The target is a ribosomal protein eL8/eL30/eS12/Gadd45 domain-containing protein from the TACK group.

Target sequence: MKILNKSQIEGFLSQVVKKGKIIYGTNEVLEELKGSKAVIVSQSIKPNVRQKLYRDCKKNSIPIIEYDGSSIELGRAIGKNFRISVLSIKSTGGYDLKEILPEVKS

Starting nanobody (VHH) sequence: QVQLQESGGGLVQAGGSLRLSCAKSGRGFIPYMMGWFRQAPGKEREFVAAIRRKDGATNYADSVKGRFTILRDKGMNTAYLQMNSLEPEDTAVYYCAATMINPDLGIVKTFWGQGTQVTVSS

Modelled complex:
């Protein structure tokens, strides 16, 4: 496992978008939050939205990854030419989620 | 608030040595990995070295293997980069980075220091 920088998150997302399932957009992610494997939030997300995501993800035991890039960069990572402030991974398509989620237990 | 503070940068002659330090402060996040990146003028930020809290496992960029050593204290509140046999090509701003976990909130985040200048003169 390496330092989790935006390039590693982007590389993982570029793979998952092809074989897995990603939901993007604030309302879309929140409405279908249950069953999400992880939620990725960009640096550009509004503070009140971030707080709501933190609360709802904690309630549902869904890990959050803070992506150290802009919403433009996050959209680009999944092949979109528009801003994406938040996305969720619903299915990895066989890729190992541990590539972007460090194990907490030693 | 979690903060990373670098120290130990400076000007050194080729062949010389420097030790960088990175101290973590703040509560709520537990370090998983700490390490160093560097950015030379006109170049993209590049990986240098990292160390894992769990077992002390290390990883190095090929360009620094054998010359640089990453170390940590037991709790990984501080990481160190021992840089030996410095070359002018090592001139860069060195950034401490740490991937940390807030276990109460289930958040994974990478924090960055402000950077410290290392200049190696020929």
């Amino acid at each position: 496992m390496k330092i989790l920088n935006k390039s590693q998150i982007e590389g993982f997302l570029s793979q998952v978008v092809k074989k897995g399932k990603i939901i993007y957009g604030t309302n879309e992610v929140l409405e279908e939050l249950k069953g999400s494997k992880a939620v990725i939030v960009s640096q550009s997300i509004k503070p009140n939205v971030r707080q709501k995501l933190y609360r709802d993800c904690k309630k549902n035991s869904i890990p959050i990854i803070e992506y150290d890039g802009s919403s433009i960069e996050l959209g680009r990572a999944i092949g979109k030419n528009f801003r994406i402030s938040v996305l969720s991974i619903k299915s990895t398509g066989g890729y190992d989620l541990k590539e972007i989620l460090p194990e907490v237990k030693s | 608030q979690v903060q990373l503070q670098e120290s130990g940068g400076g000007l050194v002659q080729a062949g010389g040595s420097l030790r960088l330090s990175c101290a973590k402060s703040g509560r709520g996040f537990i370090p998983y990995m700490m390490g160093w990146f560097r950015q030379a003028p006109g170049k993209e930020r590049e990986f240098v070295a990292a160390i894992r809290r769990k077992d002390g496992a290390t990883n190095y960029a090929d360009s620094v293997k054998g010359r640089f050593t990453i170390l940590r204290d037991k709790g990984m509140n501080t990481a160190y980069l021992q840089m030996n046999s410095l070359e002018p090509e090592d001139t860069a701003v060195y950034y401490c980075a740490a991937t940390m976990i807030n276990p109460d909130l289930g958040i994974v985040k990478t924090f960055w220091g402000q950077g410290t200048q290392v200049t190696v003169s020929s």

All structures and binding outcomes described here are computed predictions, and none has been measured.

## Round 1

Y32K+G35R ranks far lower than the starting design, which remains the reference. In the binder's CDR1, Tyr32 originally rests against target Met1 and Pro102, while Gly35 grazes target Ile3. The variant cannot be placed reliably on the target, so its contacts are unknown. A long, charged arginine may not fit where glycine sat, but the changes are not tested separately.

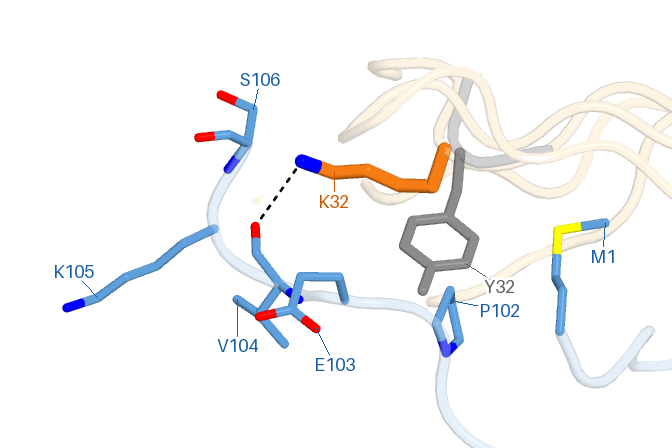
Y32K near target Met1 and Pro102 through Ser106, with the old side chain gray, the new one orange and target residues blue. The close-ups each come from a single predicted structure, whose polar contacts are dashed; a bond that most other predictions lack is treated as absent in the text.

## Round 2

M33I+G106Y ranks higher and becomes the reference. In CDR1, Ile33 keeps methionine's contact with target Lys2 and adds Ile3. In CDR3, Tyr106 preserves the backbone hydrogen bond to target Ile64 and lays its ring against Pro63. Binder Leu105 also gains target Lys58, and binder Ile107 gains target Ile64. Added nonpolar packing probably helps, though either change could be responsible.

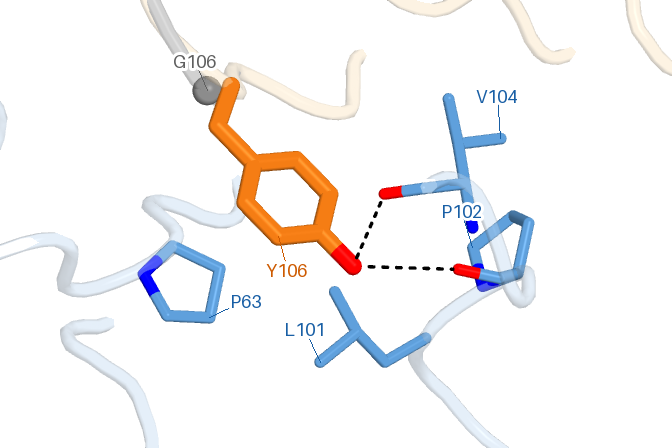
G106Y beside target Pro63, Leu101, Pro102 and Val104.

## Round 3

With I107V+V108I, the design ranks higher, and both CDR3 changes are carried forward. Val107 stays on target Tyr54 but gives up Ile64. Ile108 retains the backbone hydrogen bonds to target Ile64 and Glu66 and the packing on Ile65 and Pro102, and now reaches Leu101. Its extra carbon plausibly fills this hydrophobic site better. Among other shifts, binder Lys54 gains a salt bridge to target Glu103, and binder Asp104 a backbone hydrogen bond to target Lys58.

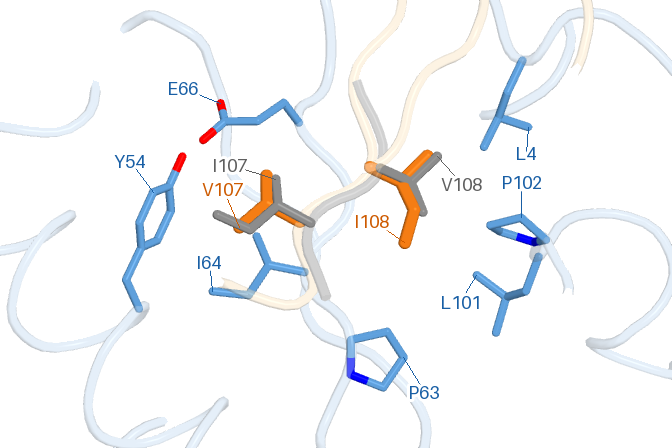
I107V+V108I among target Tyr54, Ile64, Glu66, Leu101 and Pro102.

## Round 4

I101N+T110N ranks far lower than the reference and is not kept. In CDR3, Asn101 still meets target Pro102 but loses Val104. Asn110 keeps threonine's hydrogen bond to the target Leu4 backbone, adding packing there and a hydrogen bond to target Asp68. These gains may be outweighed by the cost of placing a polar amide on the nonpolar patch that binder Ile101 covered.

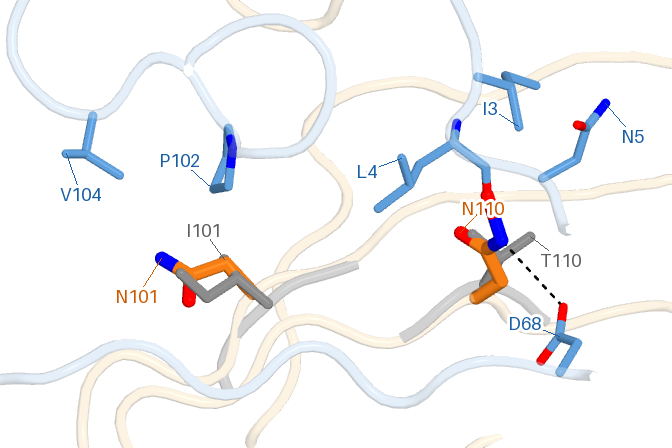
I101N+T110N with target Leu4, Asp68, Pro102 and Val104.

## Round 5

Y32R+T99G+D104E ranks far lower, so the reference stands. Arg32 only brushes target Lys105, whereas tyrosine lay against Met1 and Pro102. In CDR3, Gly99 loses threonine's hydrogen bond and packing with target Leu4, and Glu104 loses the backbone hydrogen bond to target Lys58. The salt bridge from binder Lys54 also disappears. Glycine may loosen the loop, but so many losses prevent singling out a cause.

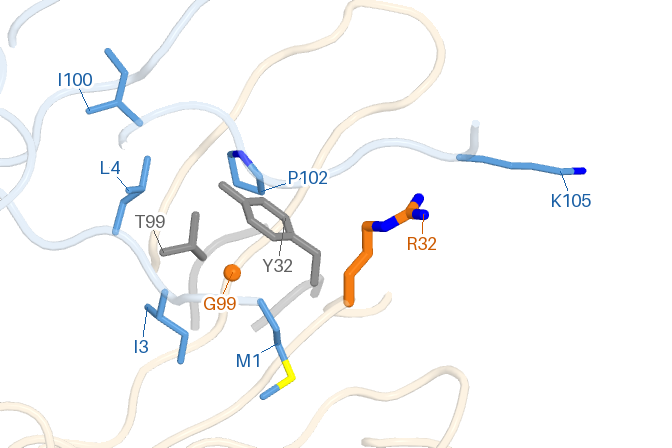
Y32R+T99G near target Met1, Leu4, Pro102 and Lys105.

## Round 6

The combination I33L+D104Y+L105D ranks far lower and is dropped. Leu33 touches target Met1, Lys2 and Ile3 just as isoleucine did, and Tyr104 both packs against and hydrogen-bonds to target Lys58. Asp105 also meets that lysine, but leucine's contact with target Tyr54 is gone. Trading a hydrophobic contact for a charge that prefers water may be costly, despite a new salt bridge from binder Lys109 to target Glu66.

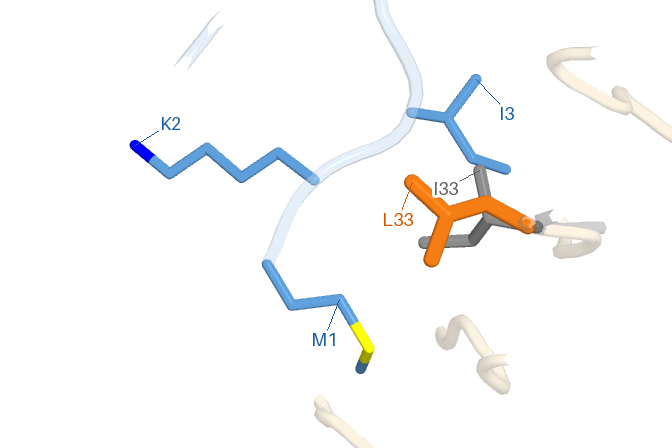
I33L against target Met1, Lys2 and Ile3.

## Round 7

K54Y+V107S ranks far lower, and neither change is retained. In CDR2, replacing lysine with tyrosine removes the salt bridge to target Glu103 and leaves no stable contact in its place. Binder Ser107 still touches target Tyr54, but a small hydroxyl side chain offers that ring less nonpolar surface than valine does. Either effect could contribute.

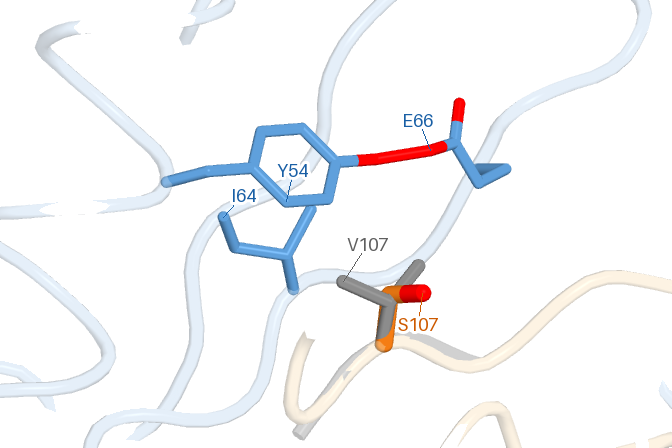
V107S beside target Tyr54, Ile64 and Glu66.

## Round 8

Y32R+I101V+Y106F ranks higher, giving a new reference. Arg32 keeps the contact with target Pro102 and hydrogen-bonds to the backbone of Glu103 and Lys105. Val101 holds isoleucine's contacts with target Pro102 and Val104. Phe106 adds target Lys58 to tyrosine's contacts with Ser61, Ile62, Pro63 and Val104. The binder loses its Lys54 salt bridge and the hydrogen bond from its Trp112 to target Asp68.

No change is isolated here. Arg32 made neither of its hydrogen bonds in round 5, which suggests that its value depends on its surroundings, perhaps on binder Thr99.

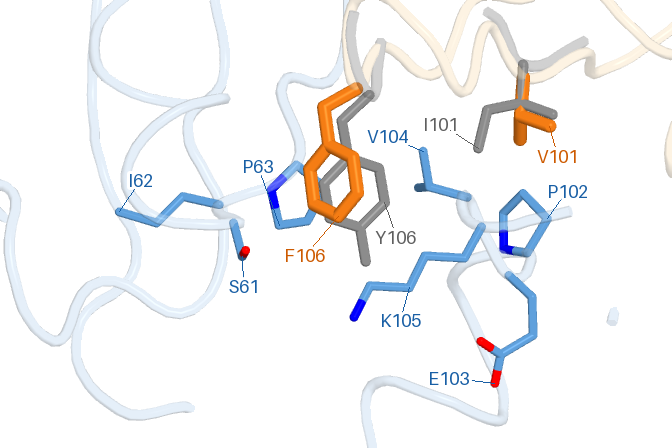
I101V+Y106F with target Ser61, Ile62, Pro63, Pro102 and Val104.

## Round 9

V101F+D104L+F106G ranks far lower and is set aside. Gly106 maintains the backbone hydrogen bond to target Ile64 but loses all the packing of the ring. Phe101 touches target Val104 without Pro102, while Leu104 keeps the backbone bond to target Lys58. Since these backbone bonds survive, lost side-chain packing is the likelier explanation.

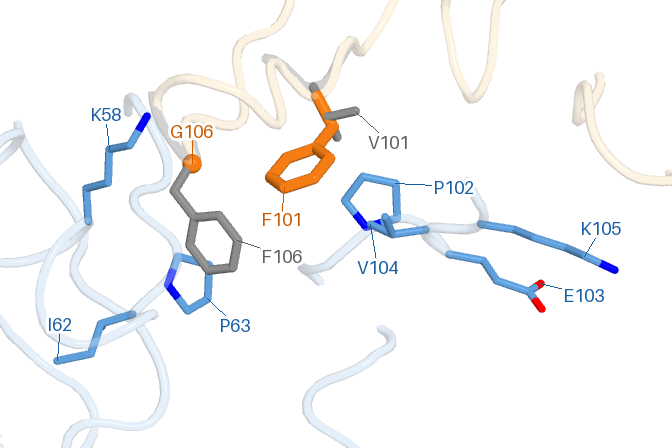
V101F+F106G near target Lys58, Ile62, Pro63, Pro102 and Val104.

## Round 10

With A50Y+L105W+K109E, the design ranks far lower, leaving the reference in place. In CDR2, where alanine only grazed target Ile3, Tyr50 packs against Lys2 and Ile3 and bonds to the Met1 backbone. Trp105 extends from target Tyr54 to Arg55 and Lys58. However, Glu109 replaces a positive charge with a negative one beside target Glu66, and binder Ile108 loses target Leu101 and Val104. Repulsion and disturbed central packing may outweigh the added contacts.

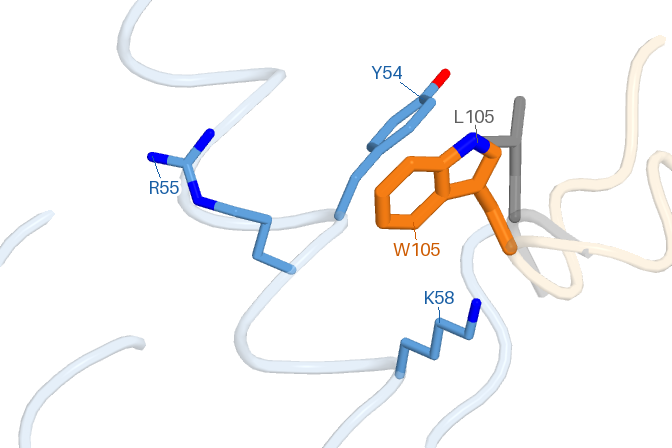
L105W against target Tyr54, Arg55 and Lys58.

## Round 11

R32Y+V107I+T110L ranks far lower and is not carried forward. Tyr32 stays on target Pro102 but lacks arginine's hydrogen bonds, while Ile107 meets target Tyr54 as valine did. Leu110 touches target Asn5 and Asp68 but has no hydroxyl to bond with the Leu4 backbone. Because binder Tyr32 and Ile107 both occur in earlier references, Leu110 is the more suspect change, although this is not proven.

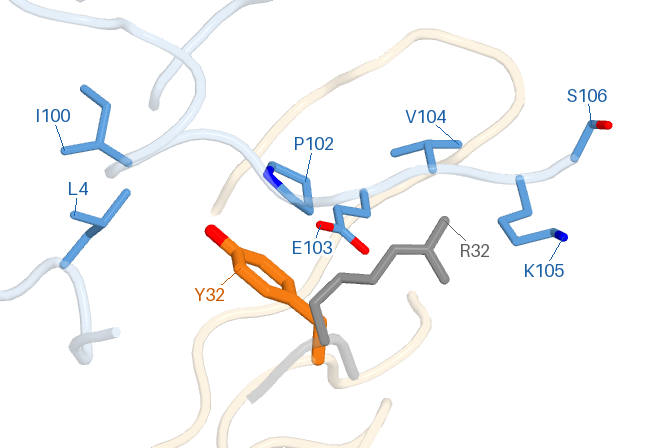
R32Y near target Pro102, Glu103, Val104 and Lys105.

## Round 12

T99Y+D104I+K109R ranks far lower, and the reference is unchanged. Tyr99 contacts target Ile3, Leu4 and Pro102, exchanging threonine's hydrogen bond to the Leu4 backbone for one to that of Pro102. Ile104 loses the bond to target Lys58, while Arg109 gains a salt bridge with target Glu66. Binder Arg32 loses its hold on target Pro102 and Lys105, suggesting that the bulky tyrosine displaces its neighbours.

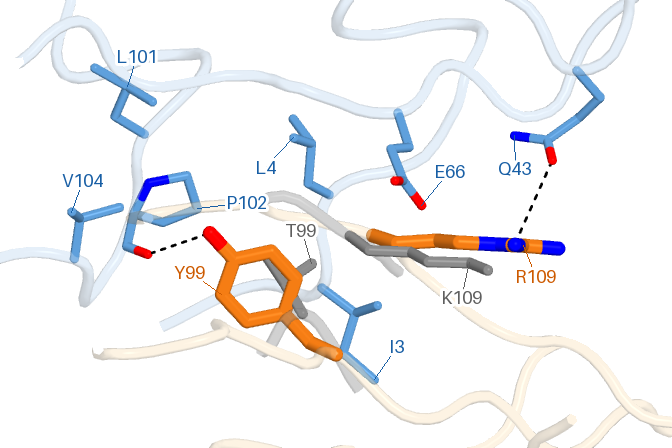
T99Y+K109R with target Ile3, Leu4, Glu66 and Pro102.

## Round 13

The pair L105R+I108A ranks far lower and is discarded. In the reference, Leu105 lies against target Tyr54, and Ile108 sits among target Ile65, Leu101, Pro102 and Val104. No dependable binding arrangement is predicted for the variant. Alanine probably leaves the hydrophobic site underfilled, and arginine may be unwelcome near target Arg55 and Lys58.

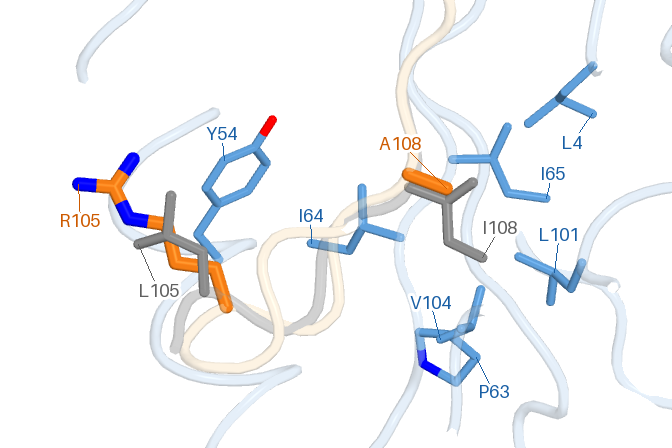
L105R+I108A among target Tyr54, Ile65, Leu101 and Val104.

## Round 14

F106Y+I108F ranks far lower, so neither change is kept. Both residues preserve their backbone hydrogen bonds, but Tyr106 loses target Lys58 and Val104, and Phe108 exchanges target Val104 for Pro63. Binder Val101 also comes away from target Pro102 and Val104. As earlier references accommodate Tyr106, a reasonable inference is that the ring at binder position 108 is too bulky.

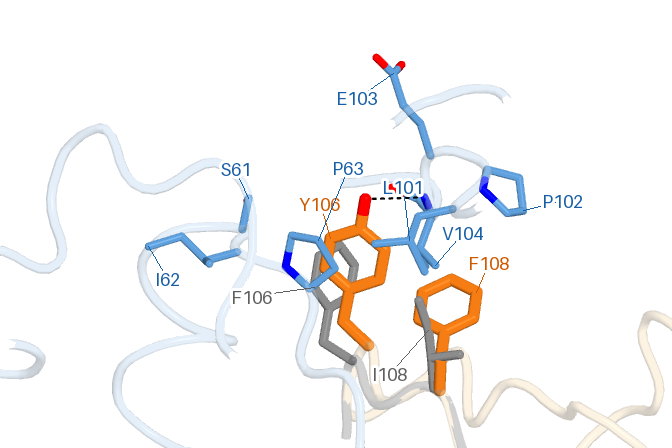
F106Y+I108F beside target Pro63, Leu101, Pro102 and Val104.

## Round 15

F106G+T110L ranks far lower than the reference, which is retained. Gly106 keeps only its backbone bond to target Ile64, and Leu110 trades the hydrogen bond to target Leu4 for contact with Asn5 and Asp68. Binder Arg32 loses its hydrogen bonds as well. The local losses repeat those of rounds 9 and 11, supporting roles for the ring and the hydroxyl without separating them.

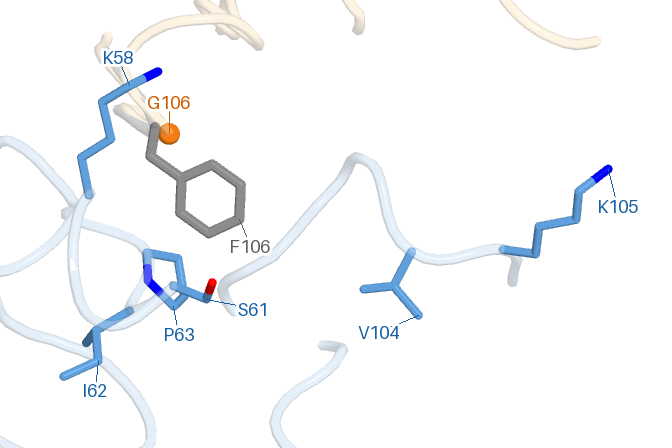
F106G near target Lys58, Ser61, Ile62, Pro63 and Val104.

## Round 16

R32S+D104L+I108V ranks lower and is not adopted. Ser32 retains the contact with target Pro102 and the bond to Glu103, but not the bond to Lys105. Leu104 only skims target Lys58, and Val108 no longer reaches target Leu101 or Val104. The drop may be more moderate because valine preserves part of the hydrophobic packing and binder Lys54 regains its salt bridge.

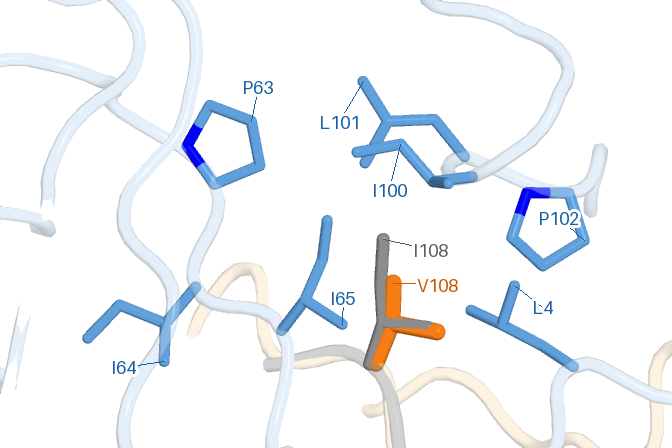
I108V among target Ile64, Ile65, Leu101 and Pro102.

## Round 17

A design carrying A50Y+F106W+I108W ranks far lower and is dropped. Tyr50 again bonds to the target Met1 backbone and packs along Met1 through Ile3. Both tryptophans keep their backbone bonds but lose target Val104, and Trp106 also loses target Lys58. Binder Arg32 lets go of target Pro102, Glu103 and Lys105. The large rings may push the target's C-terminal segment away.

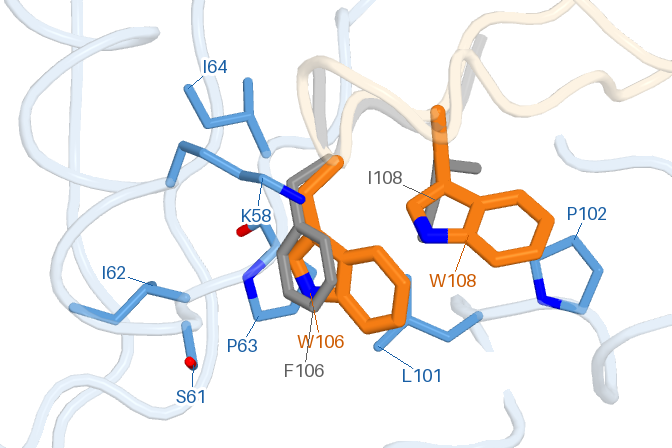
F106W+I108W with target Lys58, Pro63, Ile64, Leu101 and Pro102.

## Round 18

T99L+P103S ranks far lower, and the reference holds. Leu99 makes only glancing contact with target Lys2 and Ile3, losing threonine's bond to Leu4 and its packing on Pro102. In CDR3, Pro103 lightly touched target Val104 and Ser106, whereas serine makes no lasting contact. Loss of the threonine hydroxyl, greater loop flexibility without proline, or both could explain the result.

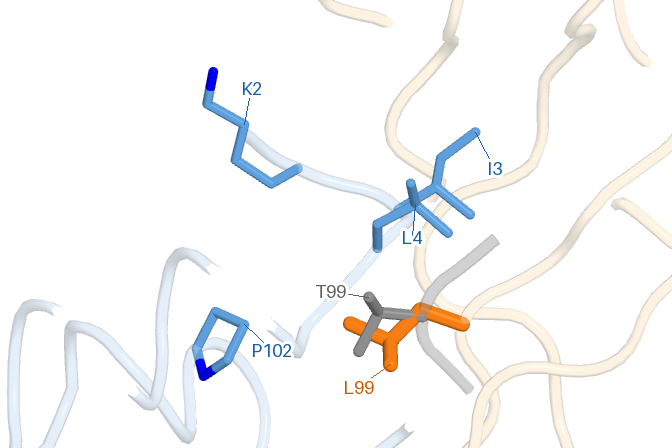
T99L near target Lys2, Ile3, Leu4 and Pro102.

## Final design and target preferences

The best design is the reference from round 8. It carries Y32R+M33I+I101V+G106F+I107V+V108I, ranks far higher than the starting nanobody and has a confidently predicted interface.

Final sequence: QVQLQESGGGLVQAGGSLRLSCAKSGRGFIPRIMGWFRQAPGKEREFVAAIRRKDGATNYADSVKGRFTILRDKGMNTAYLQMNSLEPEDTAVYYCAATMVNPDLFVIKTFWGQGTQVTVSS

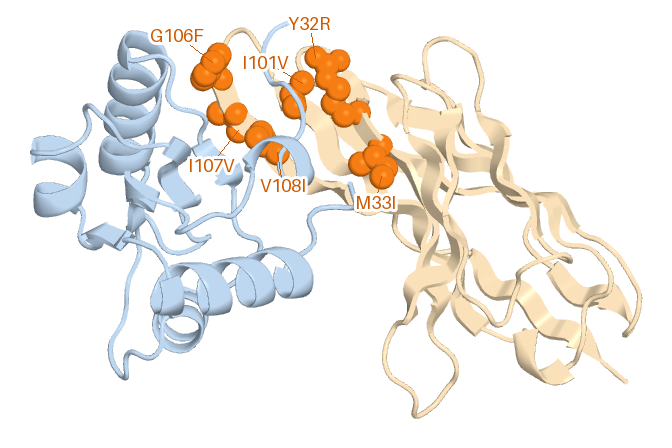
The whole final complex, with the target pale blue, the binder pale orange and the side chains that differ from the start as orange spheres.

The predictions favor a CDR3 that pairs its backbone with the target strand from Ile64 to Glu66, through binder positions 106 and 108. That pairing persists in many lower-ranked designs, so side-chain fit appears to matter too. Position 108 is best served by isoleucine, reaching target Ile65, Leu101, Pro102 and Val104. Position 106 suits a single aromatic ring over target Pro63, with phenylalanine in the best design.

Around this core, the predictions favor threonines at binder positions 99 and 110, each hydrogen-bonded to the target Leu4 backbone. Aliphatic side chains supply further packing: binder Ile33 on target Met1 through Ile3, binder Val101 on target Pro102 and Val104, and binder Leu105 and Val107 on target Tyr54. Binder Arg32 can add hydrogen bonds to the backbone of the target's C-terminal segment.

Because every round combines changes, what to avoid is inferred from groups. On the binder, the predictions disfavor alanine or aromatic residues at 108, glycine or tryptophan at 106, and replacement of either threonine. They also disfavor polar or charged residues at 101, 105 and 107, arginine at 35, and an acid at 109 facing target Glu66. Bulky additions that win peripheral contacts while disturbing the central packing are not expected to strengthen binding.